# Exploring a nanobody interface with a SnoaL-like polyketide cyclase

The target is a SnoaL-like polyketide cyclase, or possibly one domain of it, from an unclassified Chloroflexota bacterium.

Target sequence: MSGEENKALVRRYLDAISGKPKPTSILDQFLSDEILKRHIAETEFGFPNYEIIAEEMLADGDKVMVKVLIRGVHRGNFMGIPATGKQIEALGALIYTITNGKISDHWMLADSMTMMQQLGVIPVQEA

The binder is a 113-residue nanobody, numbered sequentially rather than by an antibody scheme.

Starting sequence: EVQLVESGGGVVQPGGSLRLSCVASRINFELAIMAWYRQTPGNQRDWLATIFPLGYTRYADSVKGRFTVSRDNAKNTVYLQMNSLRPEDTALYYCRDAENGYWGQGTLVTVSS

Modelled complex:
Amino acid sequence: MSGEENKALVRRYLDAISGKPKPTSILDQFLSDEILKRHIAETEFGFPNYEIIAEEMLADGDKVMVKVLIRGVHRGNFMGIPATGKQIEALGALIYTITNGKISDHWMLADSMTMMQQLGVIPVQEA
Amino acid sequence: EVQLVESGGGVVQPGGSLRLSCVASRINFELAIMAWYRQTPGNQRDWLATIFPLGYTRYADSVKGRFTVSRDNAKNTVYLQMNSLRPEDTALYYCRDAENGYWGQGTLVTVSS
Repeated sequence: MSGEENKALVRRYLDAISGKPKPTSILDQFLSDEILKRHIAETEFGFPNYEIIAEEMLADGDKVMVKVLIRGVHRGNFMGIPATGKQIEALGALIYTITNGKISDHWMLADSMTMMQQLGVIPVQEA
Repeated sequence: EVQLVESGGGVVQPGGSLRLSCVASRINFELAIMAWYRQTPGNQRDWLATIFPLGYTRYADSVKGRFTVSRDNAKNTVYLQMNSLRPEDTALYYCRDAENGYWGQGTLVTVSS
């Protein structure tokens, strides 16, 4: 698939799940990456209908890199943190690998320090 | 490439103790959220404990008071001190970079009389 086709796939995937329920039946349409499916399910449990918004997207070969904005409300257990009711808004980056028209592997990094501060798990440090 | 390597598993009698270690590489360990999970055959991995940056911790009810998670940022290492072990604690124990989904290979703990 071309880089433009790979970006279109990733955009359809993110549009299908951002701000919406993320059932296995939807995830299976786009993902063969089992680790990512599990991660999405765990995150969705903690933050029902969380948003993952593509801000920038680049493609090269079988890879698509996405700068994302992640937003949600903490309503379930997440990483051992009981629901706080607080909102998160943090940036992240993902590199998706596309194989046979599906996302087959990923790399990701999220601004976890900002998220944990927003949830009140760690203190906000002043300059 | 991120690598997580668990060690310290073994065979122990009920009531005994073990300390598990997990050495992390190619992550910013000081800022990492690290967790321990365990898995018995045929079951999903169960969350046990999480340690956040600056040393804040959380525990599953099943291990609270018996297990202690800690970190040594100078050694890029997270630990699980397991006390008062029971036969039901027999499992493969995994270290995880909890935020980003990376797993170690696991270390086996067997609690048997």

The target site spans helical residues from Ile35 to Glu42 and Ser112 to Met116, the strand from His106 to Ala110, and loops at Phe78 to Ile81 and Val121 to Ile122. Nothing here is measured: every structure and outcome is a prediction. Each mutant is compared with the baseline, the best design so far.

## 1. L54H and A98M

From what the model says, L54H with A98M likely enhances binding greatly. The starting nanobody has no reliable placement. Now His54 in CDR2 rests against target Met113 and Ile122, and Met98 in CDR3 meets target Met79. Either added contact could help anchor the nanobody, and both changes enter the baseline.

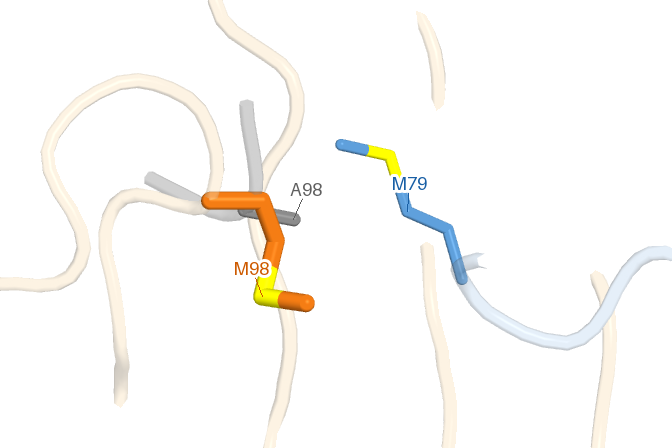
A98M beside target Met79, with the old side chain gray, the new one orange and target residues blue. Here and below, any dashes link polar atoms that lie close in one sampled model; the text counts only contacts that most of the models share.

## 2. R58V and Y102W

The predicted affinity conferred by R58V and Y102W exceeds the baseline's. In CDR2, Val58 still touches target Gly80 but loses arginine's hydrogen bond there and its contact with Pro82. In CDR3, Trp102 keeps target Ile35 but gives up tyrosine's hydrogen bonds to Asp105 and His106. These losses do not explain the gain. Both changes are kept.

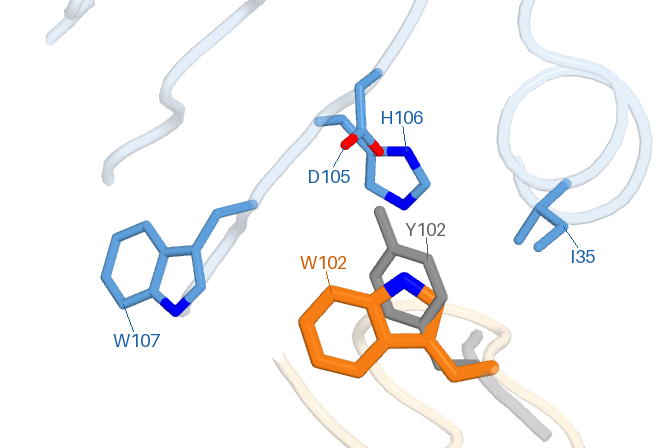
Y102W with target Ile35, Asp105, His106 and Trp107.

## 3. T50V and F52D

Carrying T50V and F52D, the modelled complex appears far less stable and has no dependable pose. In the baseline's CDR2, Thr50 hydrogen-bonds to the target's Met79 backbone, while Phe52 lies against target Met79, Ile81 and Met116. Valine lacks the hydroxyl, and aspartate brings charge to a greasy patch. Either could be responsible, and neither is kept.

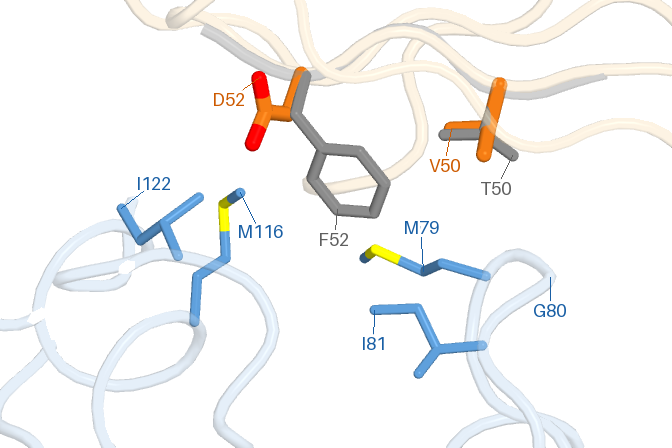
F52D and T50V, laid onto the earlier pose, near target Met79, Ile81 and Met116.

## 4. V58G and R96H

Given V58G and R96H, the model expects sharply diminished binding. It can no longer place the nanobody reliably. Glycine removes the side chain that met target Gly80. In CDR3, the shorter, mostly neutral histidine is probably a poor substitute for Arg96's salt bridge with target Glu42. The baseline stands.

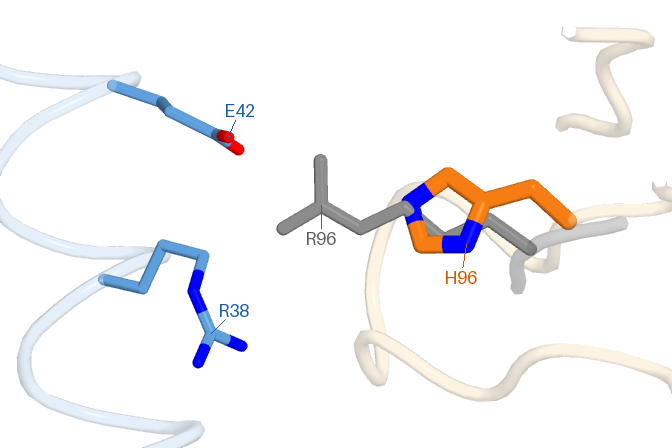
R96H near target Arg38 and Glu42.

## 5. P53R and V58E

The model suggests that P53R with V58E weakens binding. In CDR2, Pro53 only grazes target Ser112, whereas Arg53 hydrogen-bonds to it and to the Ala110 backbone. Glu58 touches target Gly80 and Ile81. The added contacts leave the decline unexplained, although losing proline's rigidity or putting charge beside isoleucine may cost something. Both are dropped.

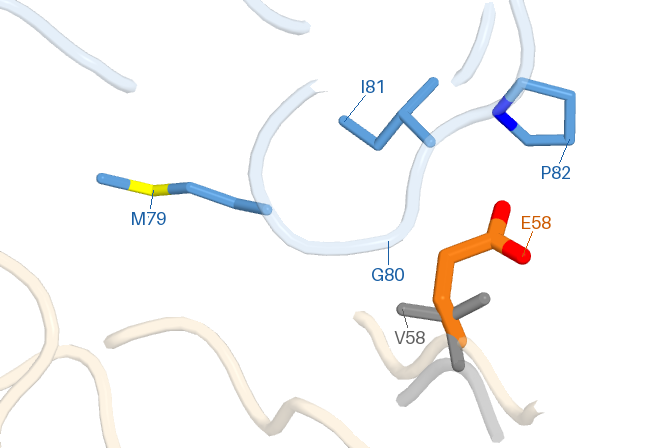
V58E beside the target loop from Met79 to Pro82.

## 6. V58A and N100Y

With V58A and N100Y, predicted affinity trails the baseline's by a wide margin. Ala58 loses target Gly80. In CDR3, Tyr100 spreads over target His106, Trp107 and Met108, keeping the hydrogen bond to Met108 but losing Asn100's backbone bond to His106. Binder Glu99 also loses its bond to target Ala110, suggesting a disturbed loop. Neither change stays.

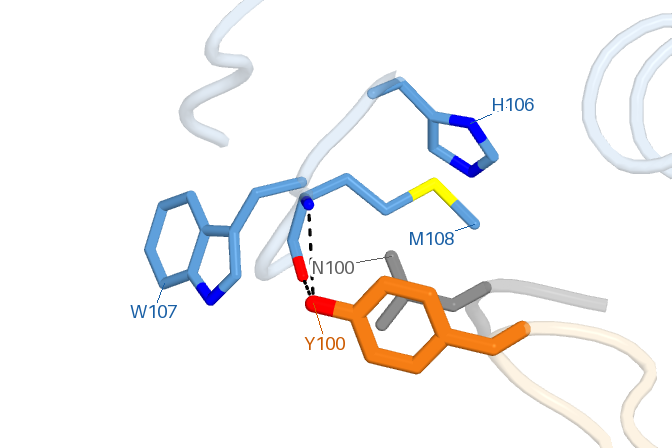
N100Y against target His106, Trp107 and Met108.

## 7. E99D and N100H

Carrying E99D and N100H in CDR3, the complex appears much less stable in the model. Asp99 trades glutamate's bond to target His39 for one to Ser112. His100 touches target Trp107 and Leu109 but loses both of asparagine's hydrogen bonds. The pose shifts, and binder Ile33, Thr50 and Phe52 lose contacts with target Met79, a plausible cost. The baseline is unchanged.

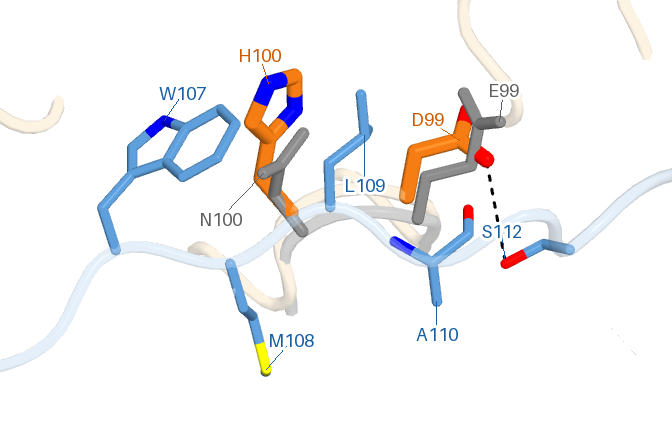
E99D and N100H near target Trp107 to Ala110 and Ser112, with the old binder laid onto the new pose.

## 8. T50F and R96E

Given T50F and R96E, the model expects much poorer binding. Phe50 touches target Met79 without threonine's hydrogen bond. Glu96 pairs with target Arg38, replacing arginine's bridge to Glu42 and its proximity to a like charge. That looks attractive, but binder Phe52 also loses target Ile81, and the charge reversal cannot be judged alone. Both are discarded.

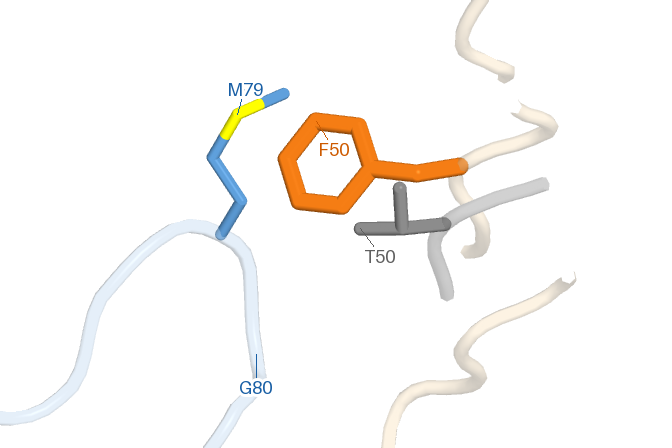
T50F beside target Met79 and Gly80.

## 9. F52N and N100G

According to the model, F52N with N100G likely diminishes binding. The nanobody adopts a different pose, with Asn52 hydrogen-bonding to the target's Pro123 backbone instead of covering Met79, Ile81 and Met116. Gly100 makes no lasting contact with the target. Two anchors seem to be lost together, so the baseline stays.

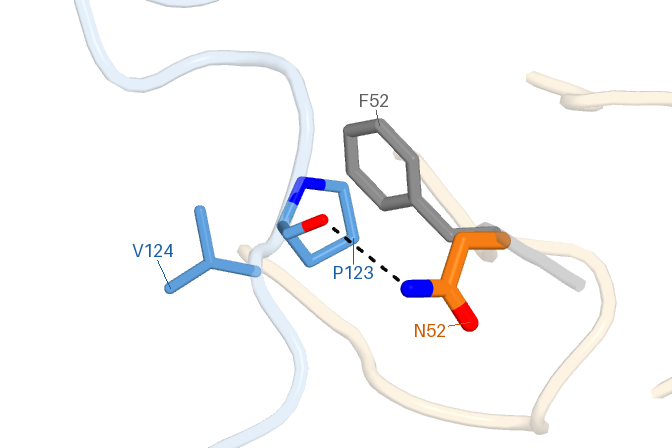
F52N near target Pro123 and Val124, with the old binder laid onto the new pose.

## 10. L31Y and E99W

The affinity computed for L31Y with E99W surpasses the baseline's. In CDR1, Tyr31 reaches target Leu109, where leucine had no stable contact. Trp99 exchanges glutamate's hydrogen bonds for packing against target His39, Phe78, Met79, Met108, Ala110 and Met115. A large ring plausibly suits this mostly nonpolar pocket, though Tyr31 may share the credit. Binder Trp102 loses target Ile35, while binder Tyr56 gains Ile122. This mutant becomes the baseline.

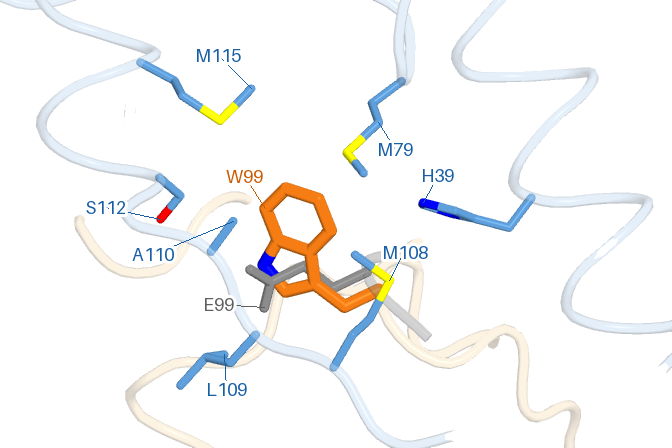
E99W among target His39, Met79, Met108, Ala110 and Met115.

## 11. Y56H and N100T

Carrying Y56H and N100T, the predicted complex looks far less stable. In CDR2, Tyr56 covers target Met116, Val121 and Ile122. The smaller histidine loses Met116, although it bonds to the Val121 backbone. Thr100 only brushes target Ile35, lacking asparagine's bond to Met108. Both losses may matter, and neither change is kept.

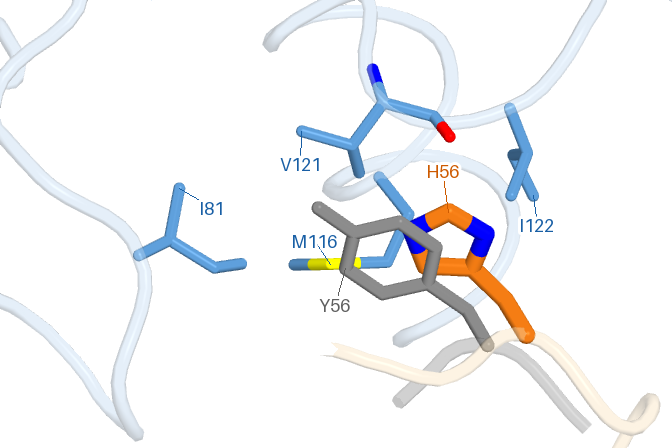
Y56H near target Met116, Val121 and Ile122.

## 12. H54Y and W99Y

Given H54Y and W99Y, the model expects greatly reduced binding. Tyr54 touches target Met113, as histidine does. Tyr99 forms hydrogen bonds with target His39, Ala110 and Ser112 but loses tryptophan's packing against Phe78, Met79, Met108 and Met115. Polar contacts seem a poor exchange for filling the pocket. The baseline holds.

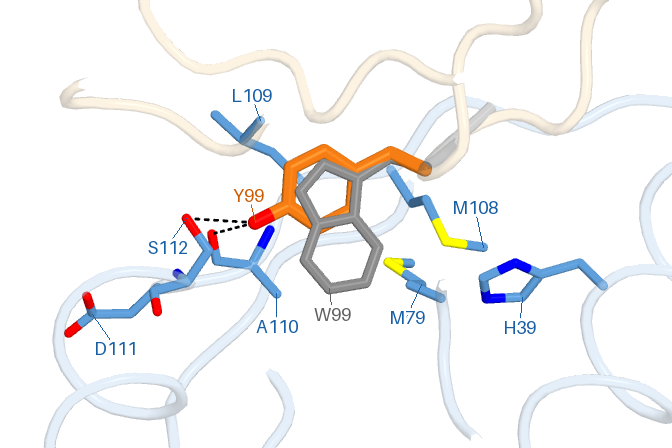
W99Y with target His39, Met79, Met108, Ala110 and Ser112.

## 13. P53I and Y56T

From what the model says, P53I with Y56T likely weakens binding. Ile53 adds packing against target Ser112 and Met113. Thr56, however, loses target Met116 and only skims Val121 and Ile122, probably because it is too short to replace the ring. Both are set aside.

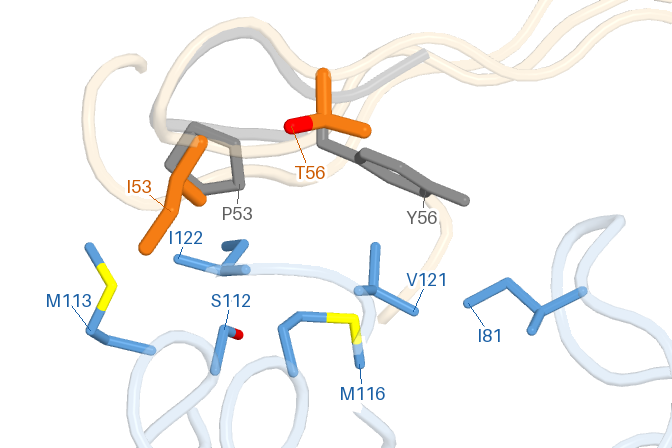
Y56T and P53I near target Ser112, Met113, Met116, Val121 and Ile122.

## 14. I33M and G101F

The predicted affinity with I33M and G101F falls far below the baseline's. In CDR1, Met33 keeps target Met79 and adds Ser112. In CDR3, Phe101 meets target Arg38, whereas glycine just grazes Ile35. The pose shifts, and binder Thr50 and Phe52 lose target Met79, perhaps displaced by the added bulk. Neither change is retained.

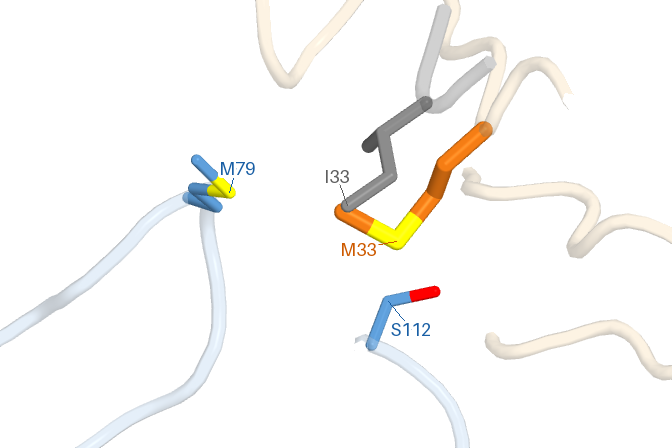
I33M beside target Met79 and Ser112.

## 15. N100W and G101F

Carrying N100W and G101F, the modelled complex appears much less stable. Trp100 lies against target His106 and Trp107 without asparagine's bond to Met108, while Phe101 touches target Ile35, His39 and Glu42. Binder Thr50 loses its packing against target Met79. The rings may interfere with a turn suited to asparagine and glycine. The baseline remains.

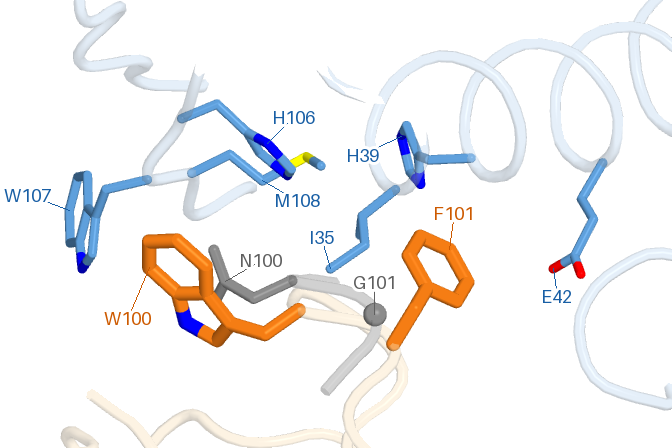
N100W and G101F near target Ile35, His39, Glu42 and His106 to Met108.

## 16. Y56N and R96W

Given Y56N and R96W, the model expects far weaker binding. Asn56 keeps only target Ile122, and Trp96 leans on target Arg38 with no salt bridge to Glu42. Binder Phe52 and Trp99 both lose target Met79, which the binder's Trp47 now touches. That new contact apparently cannot compensate, and both changes are dropped.

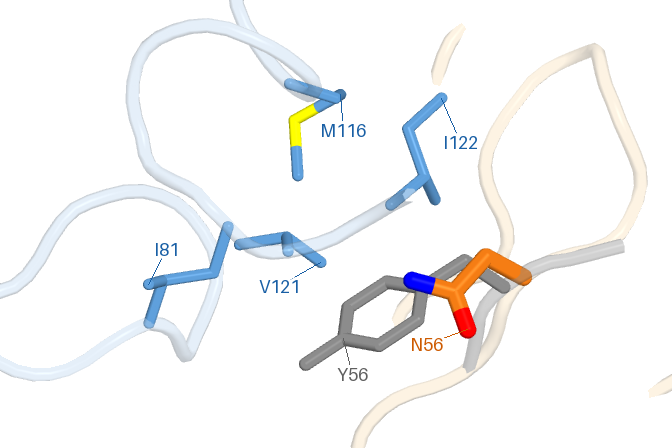
Y56N near target Met116, Val121 and Ile122.

## 17. F52M and N100T

The model indicates that F52M with N100T diminishes binding severely. No trustworthy pose emerges. Methionine is nonpolar but lacks the flat ring that covers target Met79, Ile81 and Met116, and threonine may again miss the bond to target Met108. Neither change is adopted.

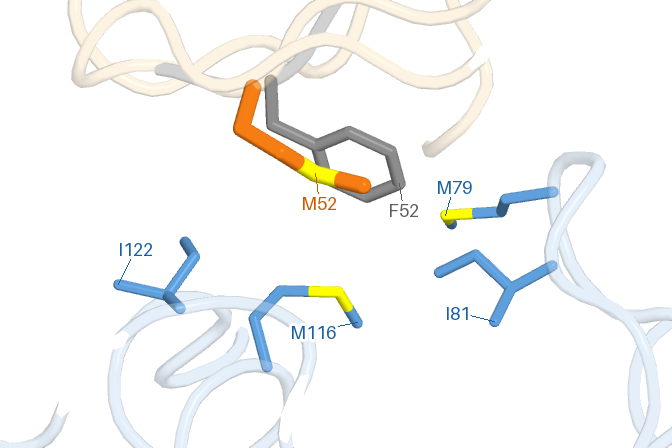
F52M near target Met79, Ile81, Met116 and Ile122.

## What the predictions favor

The best design is mutant 10, carrying L31Y, L54H, R58V, A98M, E99W and Y102W. Its interface is modelled with confidence, and its predicted binding is far better than the starting nanobody's.

Final sequence: EVQLVESGGGVVQPGGSLRLSCVASRINFEYAIMAWYRQTPGNQRDWLATIFPHGYTVYADSVKGRFTVSRDNAKNTVYLQMNSLRPEDTALYYCRDMWNGWWGQGTLVTVSS

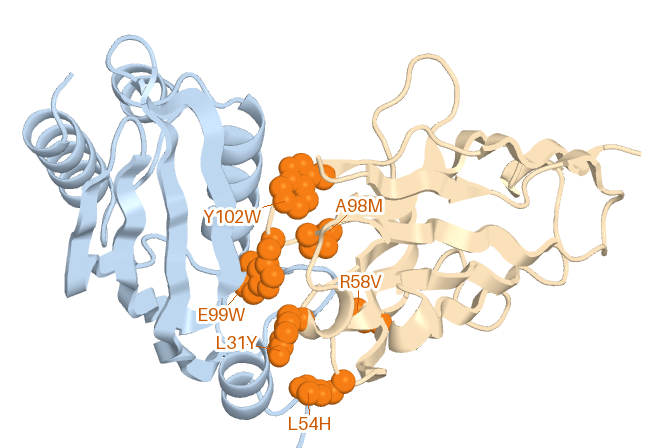
The final complex, with the target pale blue, the binder pale orange and side chains that differ from the start as orange spheres.

Because changes come in pairs, preferences at single positions are inferences. The predictions favor surrounding target Met79 with the binder's nonpolar Ile33, Phe52, Met98 and Trp99, while Thr50 hydrogen-bonds to its backbone. Large rings suit binder positions 52, 56 and 99, with tryptophan preferred in the pocket at 99. Binder Tyr31, His54 and Val58 extend the interface to target Leu109, Met113 and Gly80, respectively.

Among polar contacts, the predictions favor binder Arg96 opposite target Glu42 and binder Asn100 against the target's Met108 backbone. They disfavor shrinking the aromatic anchors or making them more polar, adding bulk at binder positions 100 and 101, and gaining contacts at the expense of the grip on target Met79.